# Fitting a nanobody to a TubC docking domain protein

The target was a TubC N-terminal docking domain-containing protein from an Actinomycetota bacterium, and the sequence used may be only one domain of it. The site was largely helical, with aromatic and aliphatic side chains lying among charged ones.

Target sequence: MSTAHLTKLLVRARSTGIALEPEDGSVRVSPKAKLSPELREDLTRHKAELSAYLRWNEEEAYVLWKGALSYLAPFYLEAGFPNFDLEALRELDAQIEDAFAREDMLVLRIAVREWVVTARRAIAGHVAKDEGQA

Starting nanobody (VHH, 122 residues): QVQLQESGGGLVQAGGSLRLSCAASGTIRPGNTMGWYRQAPGKERELVASIIGGILTNYADSVKGRFTISRDNAKNTVYLQMNSLKPEDTAVYYCAVSKRMLMTSVEDVDYWGQGTQVTVSS

Co-folded model of the target and the binder:
């Protein structure tokens, strides 16, 4: 199953007010009363993958974080690149910190993905300005 | 909570070298940024160098090639090796830690050290 599919499934579950905890190859759900038959079947079918996907792993969390930062490394080291849209990145930076503080692997995965998307967009906008002047 | 203890400041002749150290107590995560700022008399506090997660070092243009930041993750200690010192480097140097990856202004700093005086005589 793709990581995008796992994320979508977990987000769908959380959006209904269901708490999900990884538990030795499975996922603990609470409250079970909010669990629709369709969602229950989906969670059960993929329980091992979901458990692994949700489980906090310090090493993996750090790898994801370093990957996100790597998109900025070439531009951050260039002294003349301070003014691309950092505000959107500041919000994602805060979400990443919160994910580490709460050891929430799902939030971390989402925030890192959005960081990469946002950074690429900001870089493309900055490059377009430079081409207009160079 | 994080507390920062700086050391290594002092008086040195132009062209000399100093090594600043800053030991952090408390919990510092890999994503936290550690760095050094300085403030000369009558001037605003400015970023000198920062190190983000062991991946990215960043330097003010005025110190590139002369200063080197490094971090000992096991000791939660950041160092600033200052070579080829100039009278213009005279300032109070402050250790800084941010919970964020992006530390581009003083407003991004969550914890400050007490400061250590560096004086470079001509």
């Amino acid at each position: 199953m793709s990581t995008a599919h796992l994320t979508k499934l977990l987000v769908r579950a959380r959006s209904t007010g269901i708490a999900l905890e990884p538990e030795d190859g499975s996922v603990r759900v609470s409250p079970k009363a909010k669990l629709s038959p369709e969602l229950r079947e989906d969670l059960t079918r993929h329980k091992a993958e979901l458990s692994a996907y949700l489980r906090w792993n310090e090493e993996e969390a750090y790898v994801l974080w370093k990957g996100a930062l790597s998109y900025l490394a070439p531009f951050y080291l260039e002294a003349g690149f301070p003014n691309f849209d950092l505000e959107a990145l500041r919000e994602l930076d805060a979400q990443i910190e919160d994910a580490f503080a709460r050891e929430d692997m799902l939030v971390l995965r989402i925030a890192v993905r959005e960081w990469v998307v946002t950074a690429r967009r900001a870089i493309a906008g900055h490059v377009a300005k430079d081409e207009g002047q160079a | 909570q994080v507390q920062l203890q700086e050391s290594g400041g002092g008086l040195v002749q132009a062209g000399g070298s100093l090594r600043l150290s800053c030991a952090a107590s408390g919990t510092i995560r890999p994503g936290n940024t550690m760095g050094w700022y300085r403030q000369a008399p009558g001037k605003e506090r400015e970023l000198v160098a920062s190190i983000i997660g062991g991946i990215l070092t960043n330097y003010a243009d005025s110190v590139k090639g002369r200063f080197t930041i490094s971090r000992d993750n096991a000791k939660n200690t950041v160092y600033l090796q200052m070579n080829s010192l100039k009278p213009e480097d005279t300032a109070v140097y402050y250790c800084a830690v941010s919970k964020r990856m992006l530390m581009t202004s003083v407003e991004d700093v969550d914890y400050w050290g007490q400061g250590t005086q560096v004086t470079v005589s001509s």

All structures and binding effects described here were computed, not measured. Numbering runs sequentially along each chain, without an antibody scheme.

In the starting model, the binder's CDR1 lay against target Tyr62, Glu97 and Phe100. CDR2 covered the helix from target Trp65 to Leu77, and CDR3 sat around target Arg90 and Asp93, reaching Trp115. Each variant was compared with the template, meaning the best design up to that point. Substitutions always refer to the binder.

## 1. p.Gly53Ala and p.Thr57Pro

Both positions were in CDR2, where Gly53 grazed target Tyr62 and Trp65, and Thr57 grazed target Leu77. The variant came out ahead in the prediction and became the template. Ala53 only brushed target Trp65, and Pro57 target Tyr76. Binder Leu56 and Leu102 gained packing on target Leu72, while binder Ile55 left target Lys66. Both substitutions restrict the backbone and may have steadied the loop, but their contributions could not be separated.

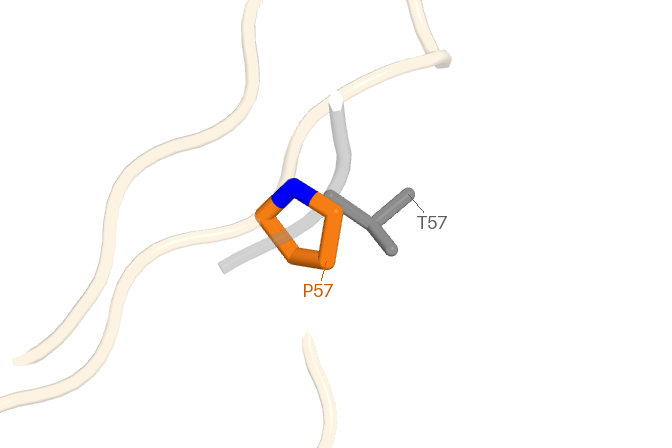
The p.Thr57Pro site, with no target residue near enough to draw; close-ups show the old side chain in gray, the new in orange and target residues in blue. Each close-up shows one of several predicted models, with close polar atoms joined by dashes; the description keeps to bonds found in a majority of the models.

## 2. p.Pro30Asn

Pro30 of CDR1 packed against target Tyr62. With asparagine there, predicted binding was greatly reduced, and the model found no reliable placement for the nanobody. A proline ring both fixes the backbone and sits well on an aromatic face, and a flexible, polar residue probably offered neither advantage.

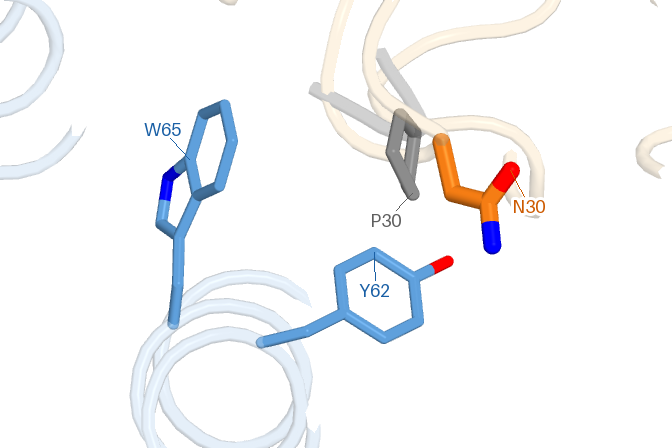
The p.Pro30Asn substitution beside target Tyr62 and Trp65.

## 3. p.Arg100Ile and p.Ser105Glu

In CDR3, Arg100 lay along target Asp93, Ala94 and Glu97, while Ser105 just reached target Arg90. This variant was much less likely to bind, by the model, and had no trustworthy pose. Removing a positive charge and adding a negative one near an acidic patch may have been unfavorable, though neither change was tested alone.

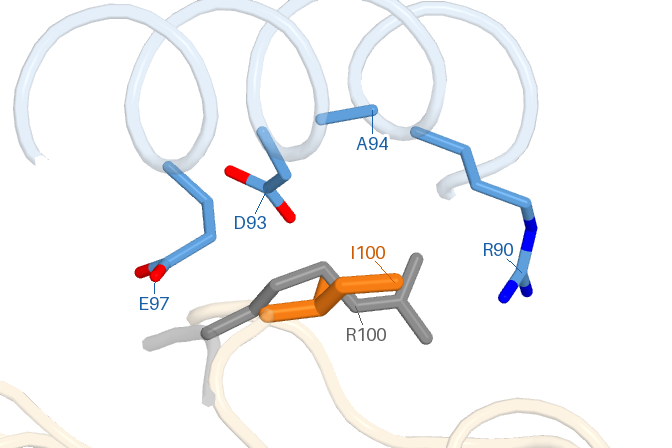
The p.Arg100Ile substitution with target Arg90, Asp93, Ala94 and Glu97.

## 4. p.Leu56Phe

Leu56 of CDR2 nestled among target Leu69, Leu72, Ala73, Tyr76 and Leu77. Phenylalanine was predicted to weaken binding, and the template stayed. The ring kept target Leu69, Ala73 and Tyr76 but missed Leu72 and Leu77. Binder Ile52 and Leu102 also lost packing, and binder Arg100 came close to the like-charged target Arg90. The flat ring apparently fitted this hollow less well than a branched chain.

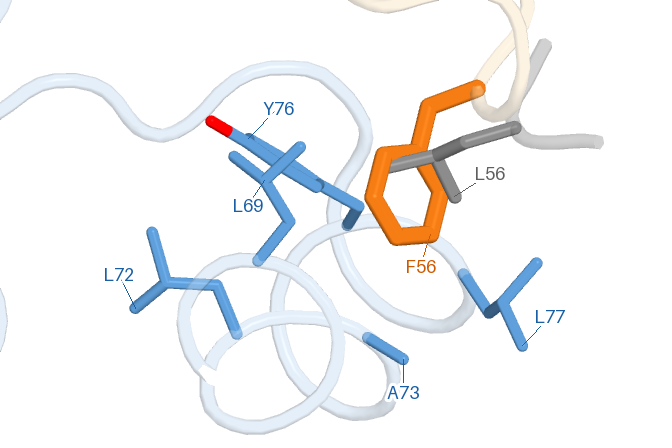
The p.Leu56Phe substitution among target Leu69, Leu72, Ala73, Tyr76 and Leu77.

## 5. p.Asn32Lys and p.Asn58Leu

Asn32 of CDR1 had marginal contact with target Glu97, and Asn58 of CDR2 rested on target Tyr76 and Phe81. The pair fell far behind in the prediction, leaving no dependable pose. Lysine near a glutamate and leucine near aromatic rings both look reasonable, so the original contacts did not explain the result.

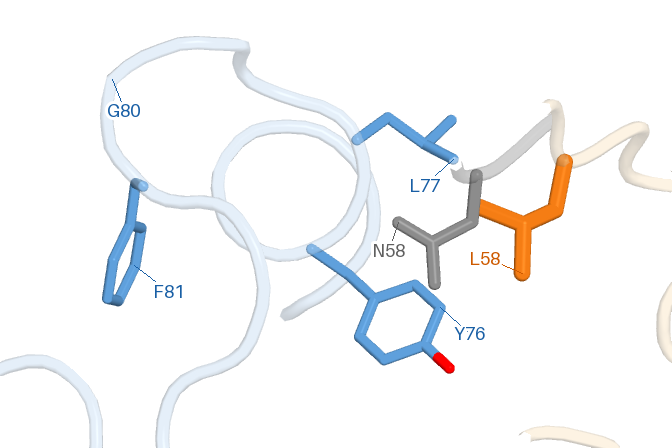
The p.Asn58Leu substitution near target Tyr76, Leu77, Gly80 and Phe81.

## 6. p.Pro57Leu and p.Arg100Phe

Pro57 of CDR2 skimmed target Tyr76, and Arg100 of CDR3 packed along target Asp93, Ala94 and Glu97. Together the substitutions were predicted to destabilize the complex severely, and no convincing arrangement emerged. A loosened CDR2, a bulky ring among carboxylates, or both could have been responsible.

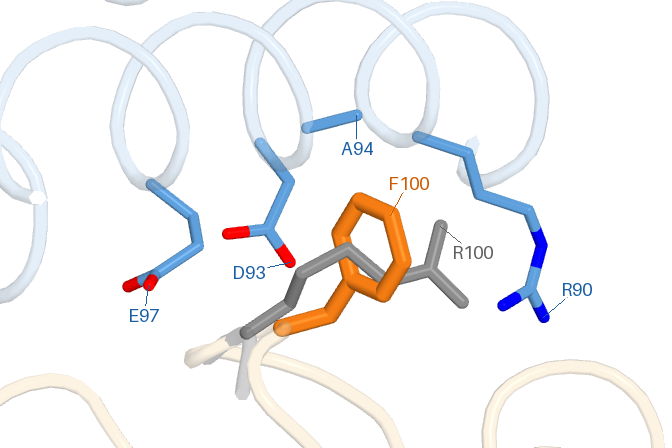
The p.Arg100Phe variant laid onto the earlier design's pose, with target Arg90, Asp93, Ala94 and Glu97.

## 7. p.Lys99Asn

Lys99 of CDR3 leaned against target Glu97. Predicted binding dropped sharply with asparagine, and the model could not place the binder with confidence. Lysine's reach and positive charge plausibly suited this acidic spot, although it may also have supported the shape of CDR3.

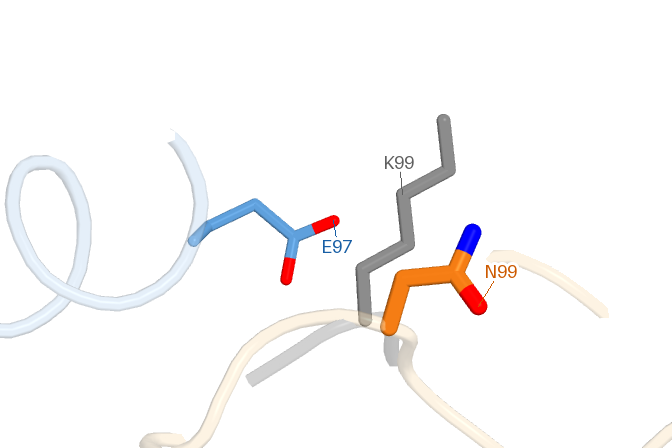
The p.Lys99Asn substitution next to target Glu97.

## 8. p.Ser105Arg

Ser105 of CDR3 sat at the fringe of target Arg90. Arginine left predicted binding essentially unchanged and was not carried forward. It formed salt bridges with target Asp85 and Glu87, but also lay against the positive Arg90. The pose shifted, adding CDR2 packing on target Lys66 and Phe81 while breaking the salt bridge from binder Arg29 to target Glu97 and some other CDR2 packing. Gains and losses seemed to cancel.

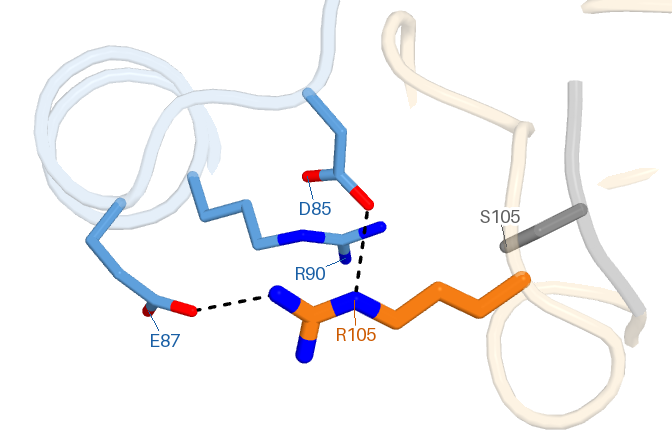
The p.Ser105Arg substitution with target Asp85, Glu87 and Arg90.

## 9. p.Gly31Pro

Gly31 of CDR1 made only glancing contact with target Trp65. Proline was predicted to strengthen binding, and this variant became the template. The ring packed on target Trp65, Ile96 and Glu97, and the pose shifted. Binder Arg29 traded target Glu97 for salt bridges with Glu58 and Glu103 and a hydrogen bond to the Phe100 backbone. CDR2 gave up some packing on target Tyr76 and Leu77. Proline probably filled empty space while stiffening CDR1.

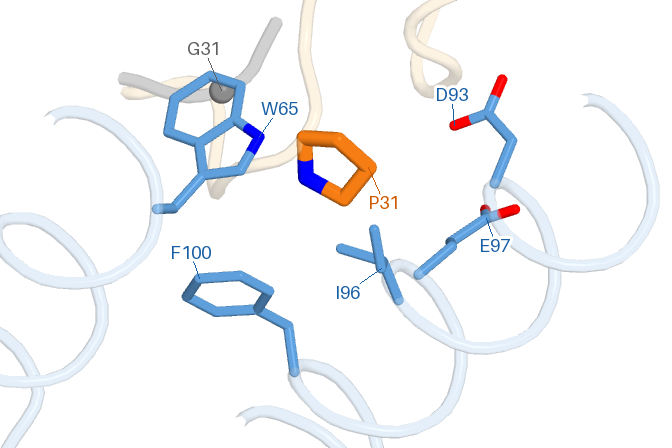
The p.Gly31Pro substitution with target Trp65, Asp93, Ile96, Glu97 and Phe100.

## 10. p.Arg100Leu and p.Leu102Arg

In CDR3, Arg100 now formed a salt bridge with target Glu97 besides its earlier packing. Leu102 packed on target Leu89 and Arg90, and its backbone hydrogen-bonded to target Asp93. The variant came out about level in the prediction, so the template stayed. Leu100 still packed on target Glu97, while Arg102 paired with target Asp93 but approached Arg90. Binder Met101 moved its backbone hydrogen bond from target Asp93 to Glu97. Arg100 was thus replaceable here, perhaps because the loop kept a positive charge near the acids.

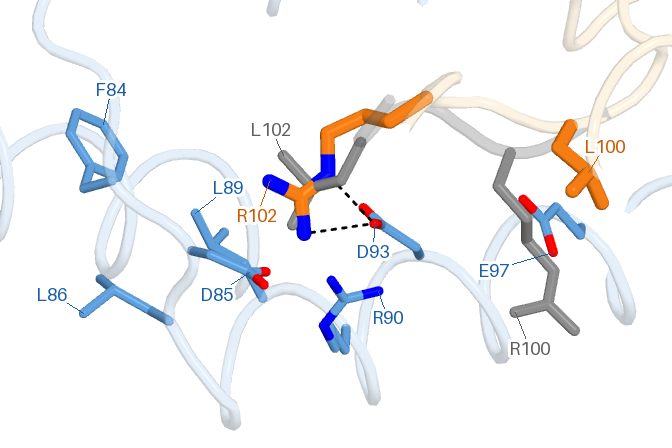
The p.Arg100Leu and p.Leu102Arg substitutions near target Leu89, Arg90, Asp93 and Glu97.

## 11. p.Ile55Val

Ile55 of CDR2 packed on target Lys66 and Leu69. Shortening it to valine made no real difference to predicted binding, and isoleucine was kept. Valine held the same partners, and binder Met101 picked up target Leu69 and Ile96. The extra carbon of isoleucine evidently contributed little.

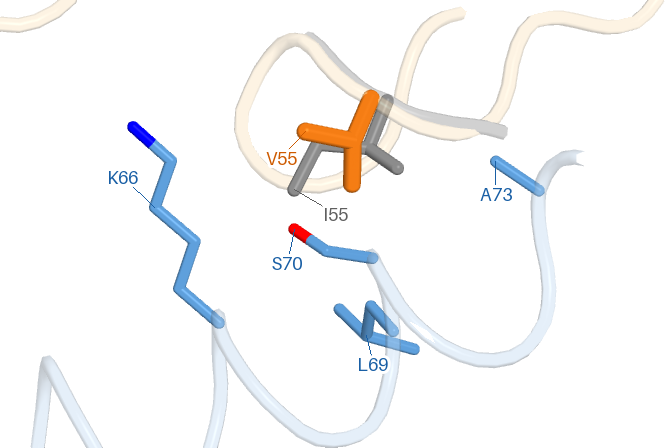
The p.Ile55Val substitution with target Lys66, Leu69, Ser70 and Ala73.

## 12. p.Asn32Tyr and p.Leu102Ile

Asn32 of CDR1 now brushed target Trp65, while Leu102 of CDR3 contacted target Leu89, Arg90 and, through its backbone, Asp93. The substitutions were predicted to stabilize the complex, and both entered the template. Tyr32 packed on target Trp65, and Ile102 exchanged leucine's contacts for target Phe84. Either the aromatic pairing or the new hydrophobic contact could have supplied the gain.

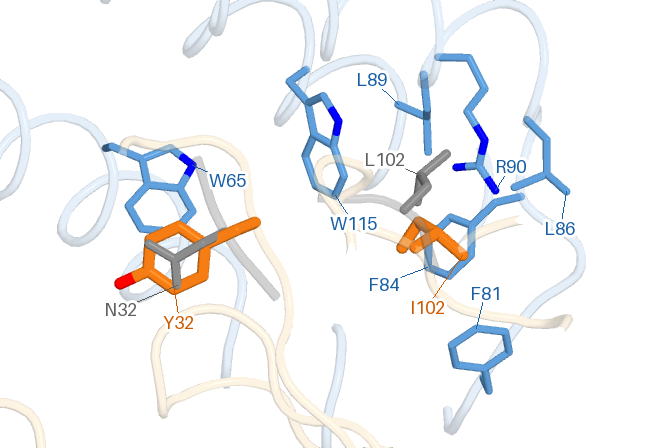
The p.Asn32Tyr and p.Leu102Ile substitutions near target Trp65, Phe84, Leu89 and Arg90.

## 13. p.Pro30Asn and p.Lys99Gly

Pro30 of CDR1 by now packed on target Tyr62, Trp65 and Phe100, whereas Lys99 of CDR3 scarcely reached target Glu97. The model made this variant far less likely to bind. Asn30 kept only target Phe100, Gly99 had no stable partner, and binder Arg29 lost its salt bridges and hydrogen bond. Each position had already done poorly in the prediction when changed alone, so both may have contributed.

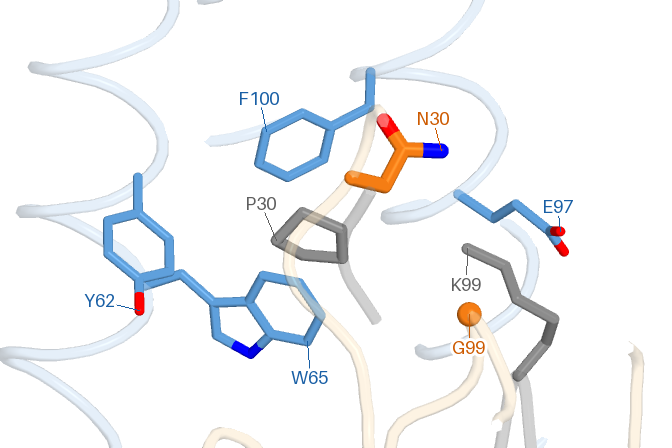
The p.Pro30Asn and p.Lys99Gly substitutions with target Tyr62, Trp65, Glu97 and Phe100.

## 14. p.Arg29Gln and p.Ala53Asp

Arg29 of CDR1 bridged target Glu58 and Glu103, packed on Phe100 and hydrogen-bonded to its backbone. Ala53 of CDR2 packed on target Trp65 and Lys66. Predicted binding was heavily reduced. Both new residues only skimmed the target, and binder Pro30 and Pro31 lost part of their packing. Glutamine cannot form salt bridges, and aspartate is costly to bury beside a tryptophan, so either could explain the decline.

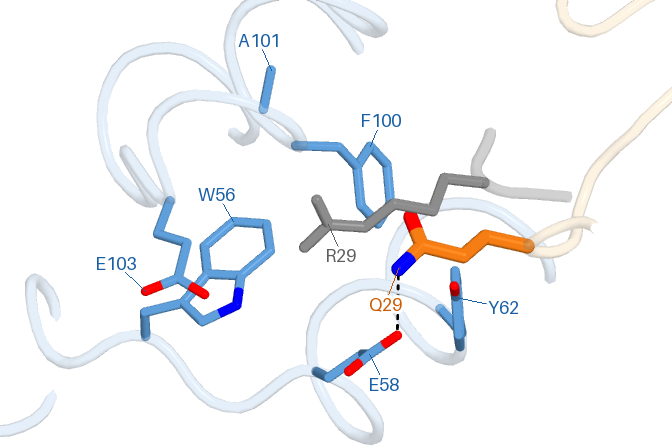
The p.Arg29Gln substitution with target Glu58, Tyr62, Phe100 and Glu103.

## 15. p.Met101Tyr

Met101 of CDR3 packed on target Trp65 and Trp115, with a backbone hydrogen bond to target Asp93. Tyrosine came out far behind in the prediction. Yet it kept those interactions, added target Leu69 and Ile96, and hydrogen-bonded to Trp65, so the contacts did not account for the loss. A rigid ring with a polar tip may have strained a pocket that flexible methionine fitted easily.

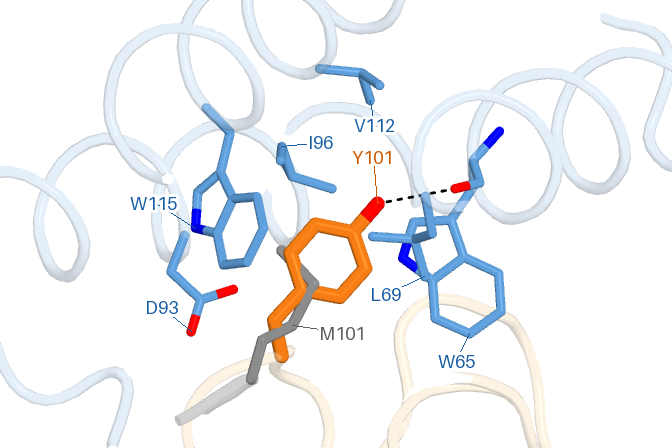
The p.Met101Tyr substitution among target Trp65, Leu69, Asp93, Ile96 and Trp115.

## 16. p.Pro57Asp

Pro57 of CDR2 now packed on target Leu77, and its backbone hydrogen-bonded to target Tyr76. Aspartate was predicted to weaken binding substantially. It barely reached either residue, while binder Ala53 lost target Lys66 and binder Ile102 lost target Phe84. These wider losses suggested that proline helped hold the loop in position, besides offering a nonpolar surface.

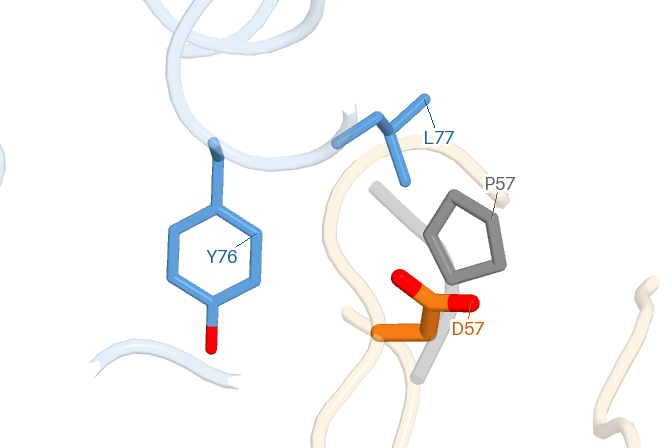
The p.Pro57Asp substitution beside target Tyr76 and Leu77.

## 17. p.Ile55Phe

Ile55 of CDR2 still rested on target Lys66 and Leu69. With phenylalanine, the binder was less likely to bind, by the model. The ring kept both partners and binder Lys99 gained a salt bridge with target Glu97, so the contacts gave no clear cause. Since valine had been tolerated, the position may simply have preferred a compact, branched side chain.

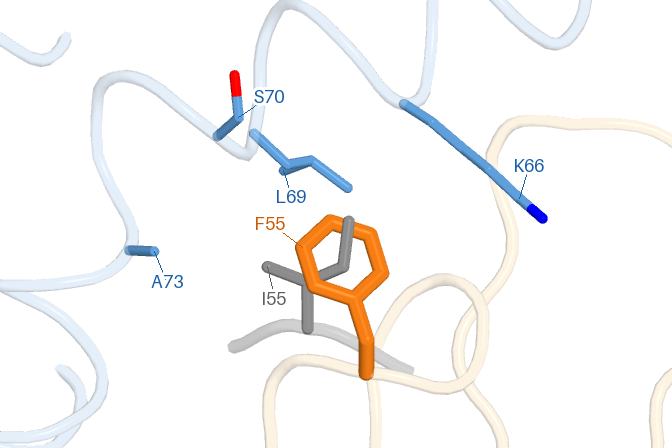
The p.Ile55Phe substitution with target Lys66, Leu69, Ser70 and Ala73.

## 18. p.Pro30Arg

Pro30 of CDR1 sat against target Tyr62, Trp65 and Phe100. Arginine was predicted to destabilize the complex and was not adopted. It kept only target Phe100. Binder Pro31 slid from target Ile96 and Glu97 to Tyr62, and binder Arg29 lost its hydrogen bond to the target backbone. As with asparagine, removing the proline seemed to unseat the loop from the aromatic cluster.

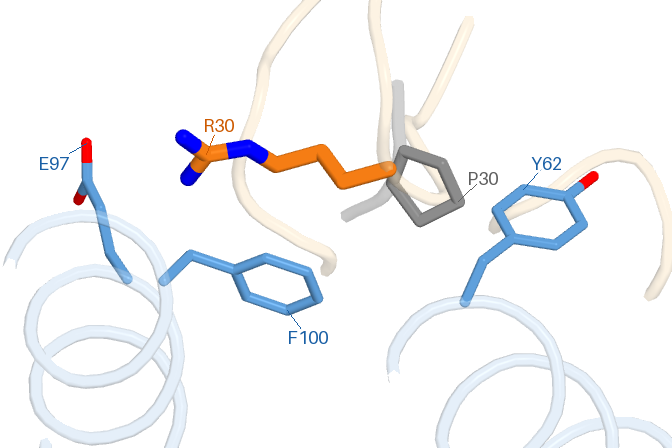
The p.Pro30Arg substitution with target Tyr62, Glu97 and Phe100, with the old binder laid onto the new pose.

## The resulting design

The best design was variant 12, carrying p.Gly31Pro, p.Asn32Tyr, p.Gly53Ala, p.Thr57Pro and p.Leu102Ile. It came out far ahead of the starting nanobody in the prediction, although its modelled interface was only moderately confident.

Final sequence: QVQLQESGGGLVQAGGSLRLSCAASGTIRPPYTMGWYRQAPGKERELVASIIAGILPNYADSVKGRFTISRDNAKNTVYLQMNSLKPEDTAVYYCAVSKRMIMTSVEDVDYWGQGTQVTVSS

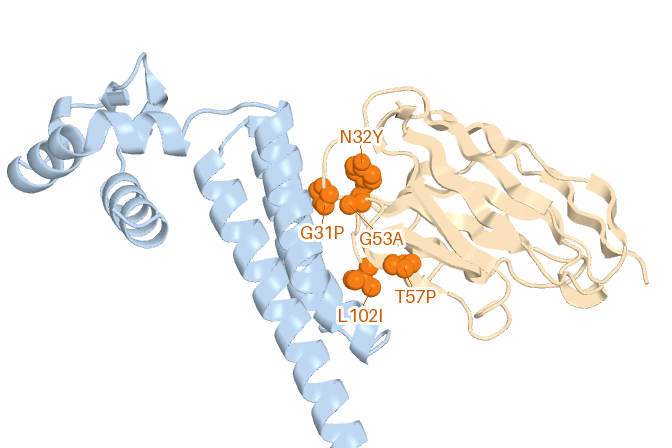
The final complex, with the target in pale blue, the binder in pale orange and side chains that differ from the start as orange spheres.

## What this target wants from a binder

The predictions favored a rigid CDR1 against target Tyr62, Trp65, Ile96 and Phe100, with prolines at binder positions 30 and 31. Beside them, binder Arg29 reached target Glu58 and Glu103, and binder Tyr32 packed on target Trp65, though neither was tested alone.

In CDR2, they favored compact nonpolar side chains along the target helix from Trp65 to Leu77: isoleucine or valine at 55, leucine at 56 and proline at 57, accompanied by alanine at 53. In CDR3, they favored lysine at 99 and flexible methionine at 101, the latter against target Trp65 and Trp115. Binder Ile102 met target Phe84, and the unchanged binder Asp108 paired with target Arg90.

The predictions disfavored aromatic rings at binder positions 55, 56 and 101, polar replacements for Pro30, aspartate at 57 and asparagine at 99. New salt bridges from CDR3 brought no predicted gain, and added contacts did not help when the side chain appeared to be the wrong shape.